# Mutating a nanobody against a peptidase M17 domain

A tryptophan sits in a loop, flanked by an alanine and an aspartate, on our target: a Sphingomonadaceae protein containing a peptidase M17 leucyl aminopeptidase N-terminal domain.

Target sequence: MLMNEVGSAFGVSVDVAAWDAAGAEVELSCAGVFSREAGSAPLAGGLAHLDAVLSGRLTELRRDGVFTGRTGECLLVPTPPGGVHADALLLVGLGDPDGWSTERLRRAMRAATEIALATGAKSAAFAPGMLDSGITPEGTTGAPASLVAGLTDALRARSRLIDLGLAEPAMLQRWVFDVGAARLSAATQQFGDQLIRQAD

Starting nanobody: QVQLQESGGGLVQPGGSLRLSCIASGRTSNLSFMGWFRQVPGKERTFVSGIDLITDYTYYVNSVKGRFTISRDRAKNTVYLQMNSLKPEDTAVYYCAALDPKSRTEYWGQGTQVTVSS

Predicted starting complex, target first:
Amino acid sequence: MLMNEVGSAFGVSVDVAAWDAAGAEVELSCAGVFSREAGSAPLAGGLAHLDAVLSGRLTELRRDGVFTGRTGECLLVPTPPGGVHADALLLVGLGDPDGWSTERLRRAMRAATEIALATGAKSAAFAPGMLDSGITPEGTTGAPASLVAGLTDALRARSRLIDLGLAEPAMLQRWVFDVGAARLSAATQQFGDQLIRQAD
Amino acid sequence: QVQLQESGGGLVQPGGSLRLSCIASGRTSNLSFMGWFRQVPGKERTFVSGIDLITDYTYYVNSVKGRFTISRDRAKNTVYLQMNSLKPEDTAVYYCAALDPKSRTEYWGQGTQVTVSS
């Protein structure tokens, strides 16, 4: 299985997929990017793929300070090259990889979701990018819960704004978490469980 | 519809090589990904290697990096997996898979057996 539906939140269907940020087939593709890689690790996996498609411009934007990668920082790339399958790309800062926290990941995810809502995207994806930046697999404990919480924080806030007449109904219909093929089965269970647990 | 046809499996000794092929036919223009999965009896199918059909970017699980090479021939709609330095733990049925993301349709071949045994 390359894509799995895992549930819904606030009328938005949620999937996990074997994609990465460059390959995601959505209107808005969001990539989680730390301020630097952990230790001496180079960019790997999906973030390396993304930077190759961008001809090194992800690395350049960080070097120039245009995108520093601080927690919750967002930089919209409205016209990515054709190797990015999505219509637009969003860079989302995850902060310093040393001592990252579930709270910081939740805030970054909320920020990405709020941008997707504001741009009127009908579909969006988020690639957490943690393993691509040198975080060990055991170092990602709690990431699915934090990502679901950040998604639902933004959707709940938007739902309340709509009820109060302060926002139009959202266009967003589908959210995809890009988890890579190797982790798809485990991620399906982890994200599905969190959607059920947090729906209360 | 898309049909996938694998070939190239067989019996080899440890350290040997095989080249798997997967020919895609039918409405292939919407495919965004092709790749290889493998399955050992009694276990789930697991990812081995893949290629993004738009960018030609390649993916490998850690256990095969440096030993396996994925490639494609665009004109023949064919994806290859060159498997070198084969180990007994590489023994499995290898499946070709393809993705049409717009229809959310996964296509699978019937599989080809690879056996690495002394």
């Amino acid at each position: 299985m390359l894509m799995n539906e895992v549930g819904s939140a606030f009328g938005v269907s949620v999937d996990v997929a074997a994609w990465d940020a460059a390959g995601a087939e959505v209107e808005l593709s969001c990539a989680g990017v730390f301020s630097r890689e952990a230790g001496s690790a180079p960019l790997a996996g999906g973030l390396a793929h993304l930077d190759a498609v961008l001809s090194g411009r992800l690395t350049e934007l960080r070097r120039d300070g245009v995108f520093t990668g601080r927690t919750g920082e967002c930089l919209l790339v409205p016209t990515p090259p054709g190797g990015v399958h999505a219509d637009a790309l969003l860079l989302v800062g995850l902060g310093d990889p040393d001592g990252w926290s579930t709270e910081r990941l939740r805030r970054a995810m909320r920020a990405a979701t709020e941008i997707a809502l504001a741009t009127g995207a009908k579909s969006a994806a988020f690639a957490p990018g943690m393993l691509d930046s040198g975080i060990t697999p055991e170092g990602t404990t709690g990431a699915p819960a934090s990502l679901v919480a950040g998604l639902t924080d933004a959707l709940r806030a938007r739902s309340r704004l709509i009820d109060l007449g302060l926002a139009e109904p959202a266009m967003l219909q589908r959210w995809v978490f890009d988890v890579g093929a190797a982790r798809l089965s485990a991620a399906t269970q982890q994200f599905g469980d969190q959607l059920i647990r947090q729906a209360d | 519809q898309v049909q996938l046809q694998e070939s190239g499996g067989g019996l080899v000794q440890p350290g040997g090589s095989l080249r798997l092929s997967c020919i895609a036919s039918g409405r292939t223009s919407n495919l965004s990904f092709m790749g290889w999965f493998r399955q050992v009896p009694g276990k789930e199918r697991t990812f081995v290697s893949g290629i993004d059909l738009i960018t030609d970017y390649t993916y490998y699980v850690n256990s095969v990096k440096g030993r396996f090479t994925i490639s494609r021939d665009r004109a023949k709609n064919t994806v290859y997996l060159q498997m070198n330095s084969l180990k007994p733990e590489d023994t499995a049925v290898y499946y070709c898979a393809a993705l049409d993301p717009k229809s959310r349709t996964e296509y699978w071949g019937q599989g080809t057996q690879v056996t690495v045994s002394s």

The binding verdicts here rest on predicted structures, so contacts and outcomes alike are computed, not measured.

Each candidate is built from the current lead, the best design so far, and compared with it. Numbering is sequential along each chain rather than by an antibody scheme, and residues belong to the nanobody unless marked as the target's.

## D52L

Problem: Does D52L, in CDR2, improve binding, or is it a liability?

Solution: It's a predicted liability. Leucine replaces a negative charge with a hydrophobic group, but neither design settles into a reliable position on the target, so contacts cannot explain the result. The starting nanobody remains the current lead.

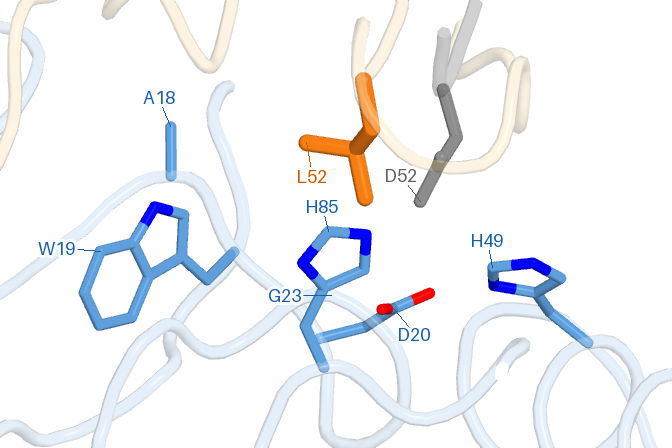
D52L near target W19, D20, H49 and H85, with the old side chain gray, the new one orange and target residues blue. Dashes in these pictures mark polar contacts in a single prediction; the text follows the consensus of the predictions, so the two can differ.

## D52G+I54A

Problem: Does D52G+I54A leave binding intact?

Solution: No, it impairs predicted binding. Both CDR2 side chains shrink, and the nanobody's placement is again too uncertain to interpret. The pair is dropped.

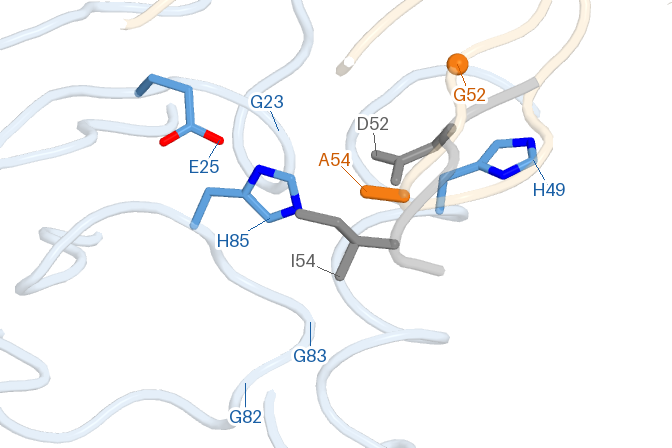
D52G+I54A near target H49, G82, G83 and H85.

## E106D

Problem: If E106D, in CDR3, were the only difference from the current lead, would binding remain the same?

Solution: No, it is predicted to increase. A credible complex emerges, with D106 resting against target L2 and hydrogen-bonding to its backbone. Aspartate keeps glutamate's charge on a shorter arm, which may suit the distance to the target's N-terminal loop. E106D is carried forward.

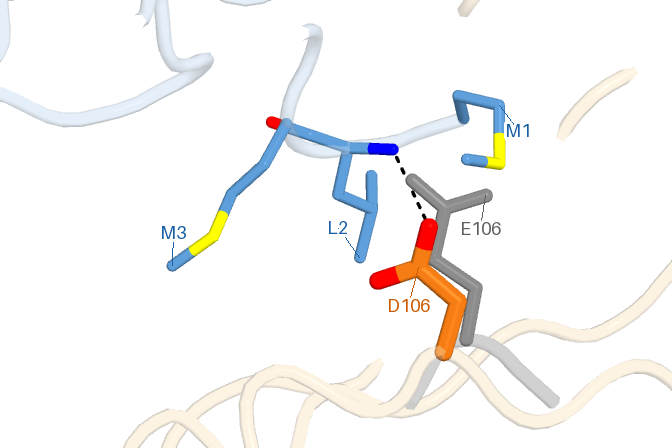
E106D beside target M1, L2 and M3.

## I54K+P101G

Problem: Does I54K+P101G improve binding, or is it a liability?

Solution: It improves predicted binding, and both mutations stay. In CDR2, K54 lies against target H85 as isoleucine did, while T55 gains contact with target V53. In CDR3, P101 leaned on target E25, whereas G101 only grazes target M3, W19 and E25. Glycine may let the loop relax, but this candidate cannot separate the two effects.

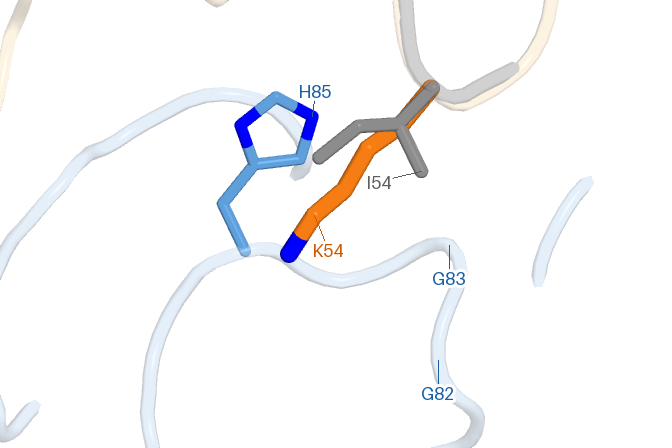
I54K beside target G82, G83 and H85.

## S32N+F33D

Problem: Does S32N+F33D, in CDR1, leave binding intact?

Solution: No, predicted binding falls sharply, and the pair is discarded. S32 touched target E25 and F33 touched target L2, but now no dependable complex forms. A carboxylate is plausibly a poor partner for leucine, although either mutation could be responsible.

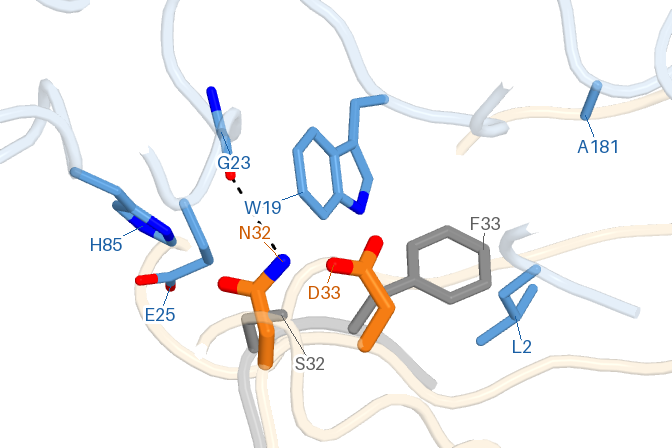
S32N+F33D with target L2, W19 and E25.

## K54I

Problem: If K54I were the only change, would binding remain the same?

Solution: No, it is predicted to decrease, so K54 stays. Isoleucine still meets target H85, and S32 gains a hydrogen bond to target E25, but T55 loses target V53. This reversal isolates a benefit from lysine, perhaps through how CDR2 sits.

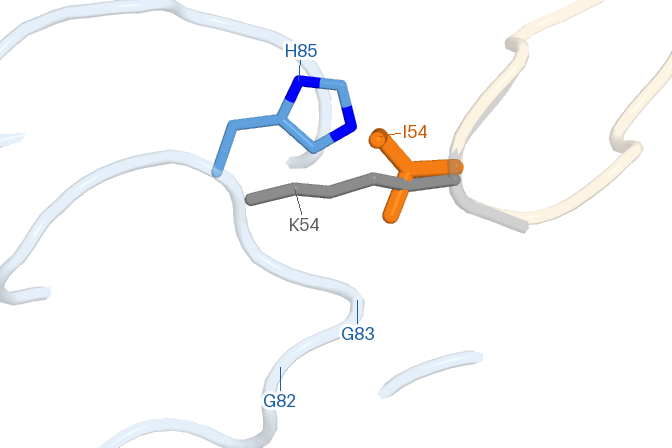
K54I beside target G82, G83 and H85.

## S32F+G101N

Problem: Does S32F+G101N help binding, or is it a liability?

Solution: It's a liability in the prediction, and the current lead stands. Two small residues bordering target E25 become larger, and the nanobody can no longer be placed reliably. Crowding is a possible cause, at either position or both.

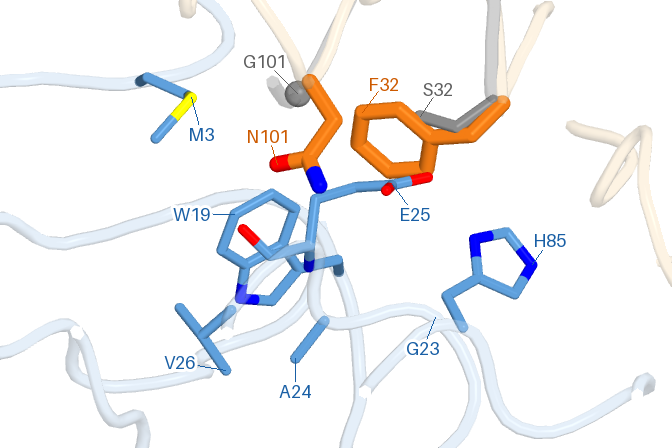
S32F+G101N laid onto the earlier design's pose, near target M3, W19, E25 and H85.

## S103R

Problem: Does S103R, in CDR3, leave binding intact?

Solution: Yes, and it improves predicted binding. Neither serine nor arginine keeps a consistent hold on the target, so contacts leave the gain unexplained. R103 joins the current lead.

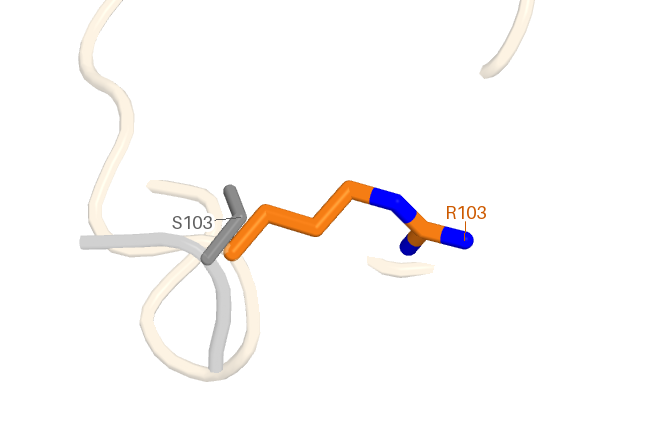
S103R, with no target residue close enough to draw.

## Y59H+R104Q

Problem: If Y59H+R104Q were the only difference, would binding remain the same?

Solution: Yes, it is expected to stay about the same. In CDR2, Y59's hydrogen bonds to target D20 and H49 give way to glancing contacts. In CDR3, Q104 still touches target M3 and R174 but lacks arginine's salt bridge to target D15. It also removes a positive charge near target R174, which may offset the losses. Neither mutation is kept.

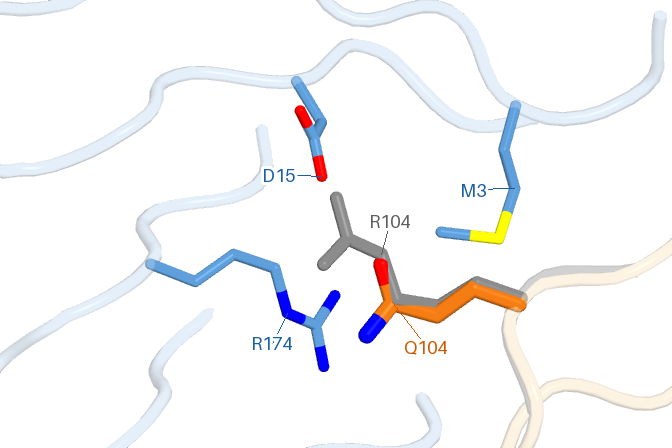
R104Q with target M3, D15 and R174.

## D106N

Problem: Does D106N improve binding, or is it a liability?

Solution: Here it's a predicted liability, and D106 stays. Aspartate touches target M1 and L2, while asparagine shifts to target L2 and M3, moving the backbone hydrogen bond from target L2 to M3. T55 also loses target V53, suggesting that the shift may affect the wider fit.

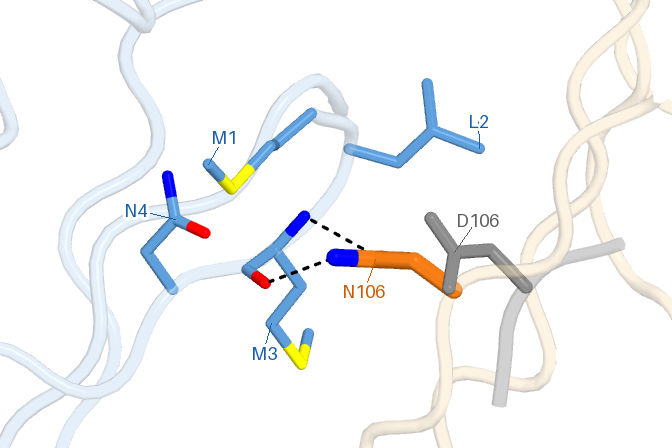
D106N beside target M1, L2, M3 and N4.

## S32G

Problem: Does S32G leave binding intact?

Solution: Yes, and modelled binding improves. Where serine simply touched target E25, glycine hydrogen-bonds to it through the backbone, as G101 now does too. D52 gains contact with target H85. Removing the side chain seems to allow a closer approach, outweighing T55's lost contact with target V53 and D100's negative charge nearing target E25. G32 is adopted.

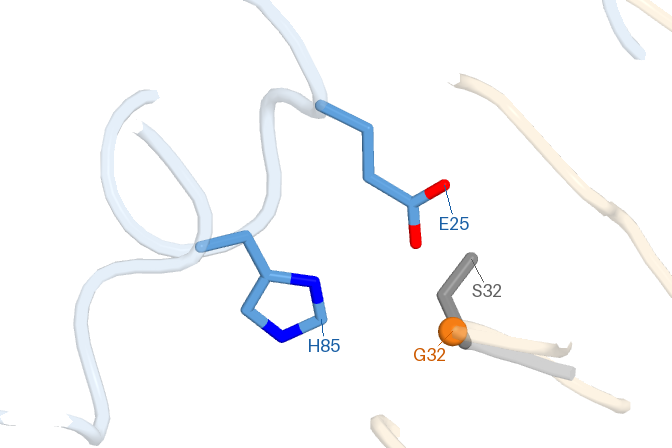
S32G with target E25 and H85.

## Y57F

Problem: If Y57F, in CDR2, were the only change, would binding remain the same?

Solution: Yes, predicted binding is about level. The ring still rests on target H49 and adds target A48, while T55 regains target V53. The hydroxyl appears dispensable here, but the extra contacts bring no clear benefit, so Y57 stays.

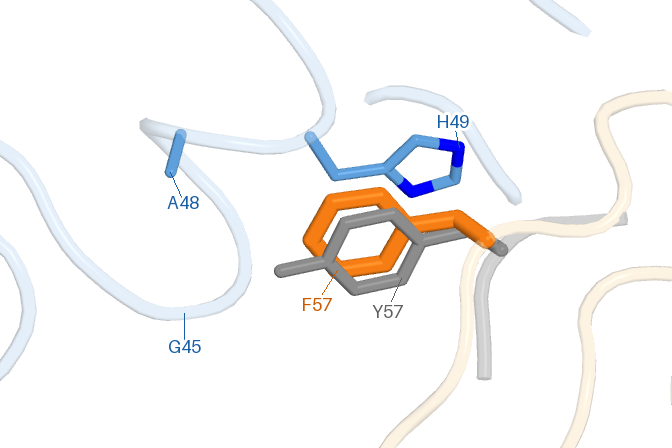
Y57F near target G45, A48 and H49.

## D106T

Problem: Does D106T improve binding, or is it a liability?

Solution: Neither; it's predicted to be neutral. Threonine preserves both the contact with target L2 and the hydrogen bond to its backbone, though framework W108 loses touch with that leucine. A negative charge therefore seems unnecessary at this position. The current lead is unchanged.

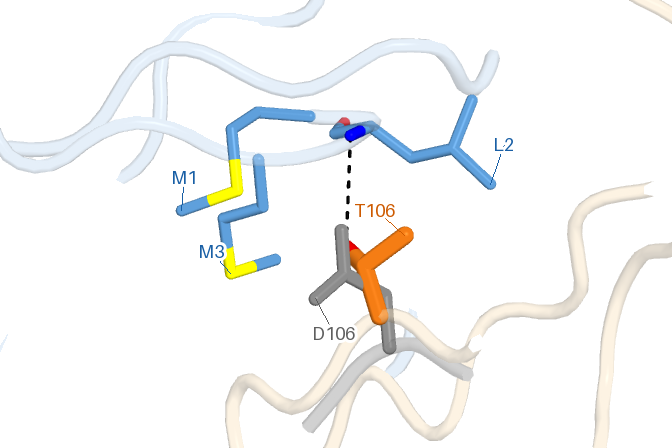
D106T beside target M1, L2 and M3.

## L31V+G101A

Problem: Does L31V+G101A leave binding intact?

Solution: No, it severely impairs predicted binding and is rejected. In CDR1, L31 brushed target E25, while V31 makes no lasting contact. A101 presses against target W19 and E25 in place of glycine's backbone hydrogen bonds to target E25 and R174.

G32's bond to target E25 and D52's contact with target H85 also vanish. K54 gains a hydrogen bond to the backbone of target G82 and D100 no longer sits near target E25, but these don't compensate. Alanine's methyl may wedge the surfaces apart, though L31V could share the blame.

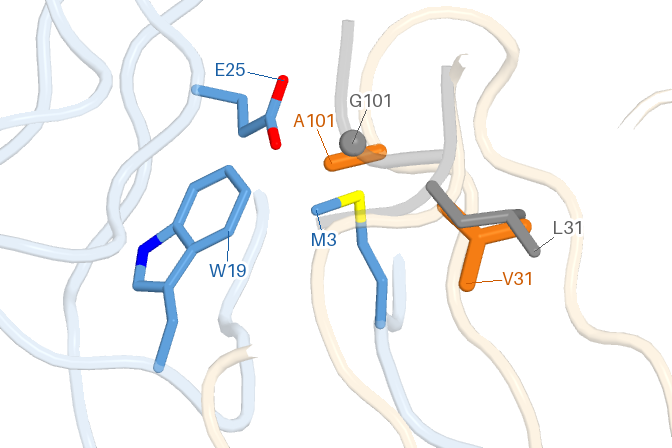
L31V+G101A with target M3, W19 and E25.

## F33M

Problem: If F33M were the only difference, would binding remain the same?

Solution: No, it is computed to increase, and M33 is kept. Phenylalanine lay against target L2, whereas methionine only skims target A18, and G32 loses its hydrogen bond to target E25. These contacts don't account for the gain.

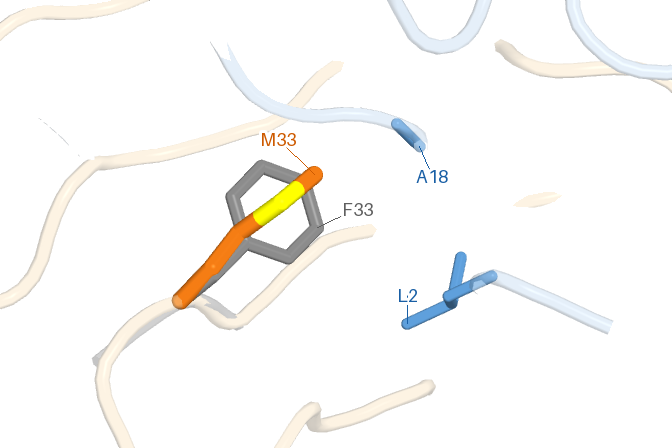
F33M with target L2 and A18.

## Y59K+D106N

Problem: Does Y59K+D106N improve binding, or is it a liability?

Solution: It improves predicted binding, and both mutations are kept. K59 trades tyrosine's hydrogen bonds to target D20 and H49 for a salt bridge with target D20. N106 hydrogen-bonds to the backbone of target L2 and M3, where aspartate bonded only to the former. Framework F37 gains contact with target M1, and CDR3's L99 with target M3.

D106N alone hurt an earlier lead, so K59 may be compensating, or asparagine may fit better now that G32 and M33 are present.

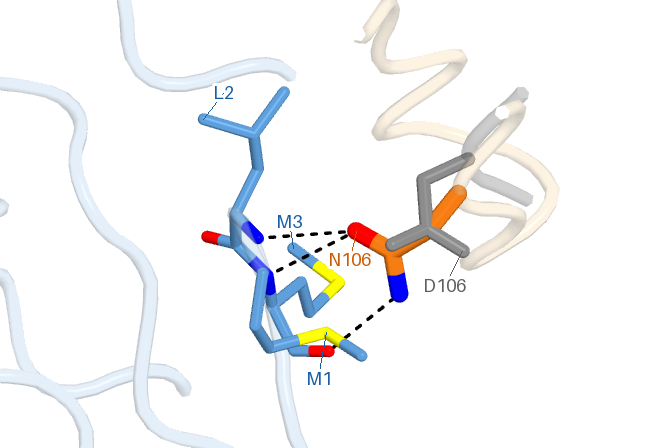
D106N beside target M1, L2 and M3.

## S32G+F33M+I54K+Y59K+P101G+S103R+E106N

That last candidate is the best overall, with a confidently modelled interface and far better predicted binding than the start.

Final sequence: QVQLQESGGGLVQPGGSLRLSCIASGRTSNLGMMGWFRQVPGKERTFVSGIDLKTDYTKYVNSVKGRFTISRDRAKNTVYLQMNSLKPEDTAVYYCAALDGKRRTNYWGQGTQVTVSS

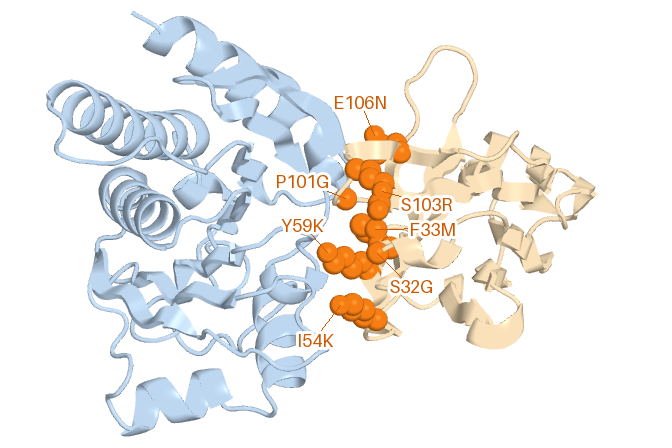
The final complex, with the target pale blue, the nanobody pale orange and side chains that differ from the start as orange spheres.

## What this target wants

The predictions favor hydrophobic cover for target M1, L2 and M3, supplied by M33, F37, L99 and W108. Alongside it, position 106 suits a short polar side chain that can hydrogen-bond to the target's backbone. Aspartate and threonine fare alike, while asparagine appears in an improvement only with K59.

Around target E25, they favor glycine at 32 and 101, with G101's backbone bonding to target E25 and R174. They also prefer lysine over isoleucine at 54, against target H85, and arginine over serine at 103, for no visible reason.

In the final model, positive side chains meet the target's acids: K59 pairs with target D20, and R104 with target E5 and D15, though neither is tested alone. D52, T55 and Y57 gather around the target's helical H49, while framework E44 and F47 reach target S185 and A181.

The predictions disfavor leucine at 52, shrinking 52 and 54 together, and the pairs that enlarge 32 or 101 or put an acid at 33. Those paired results warn against the combinations without showing which member does the damage.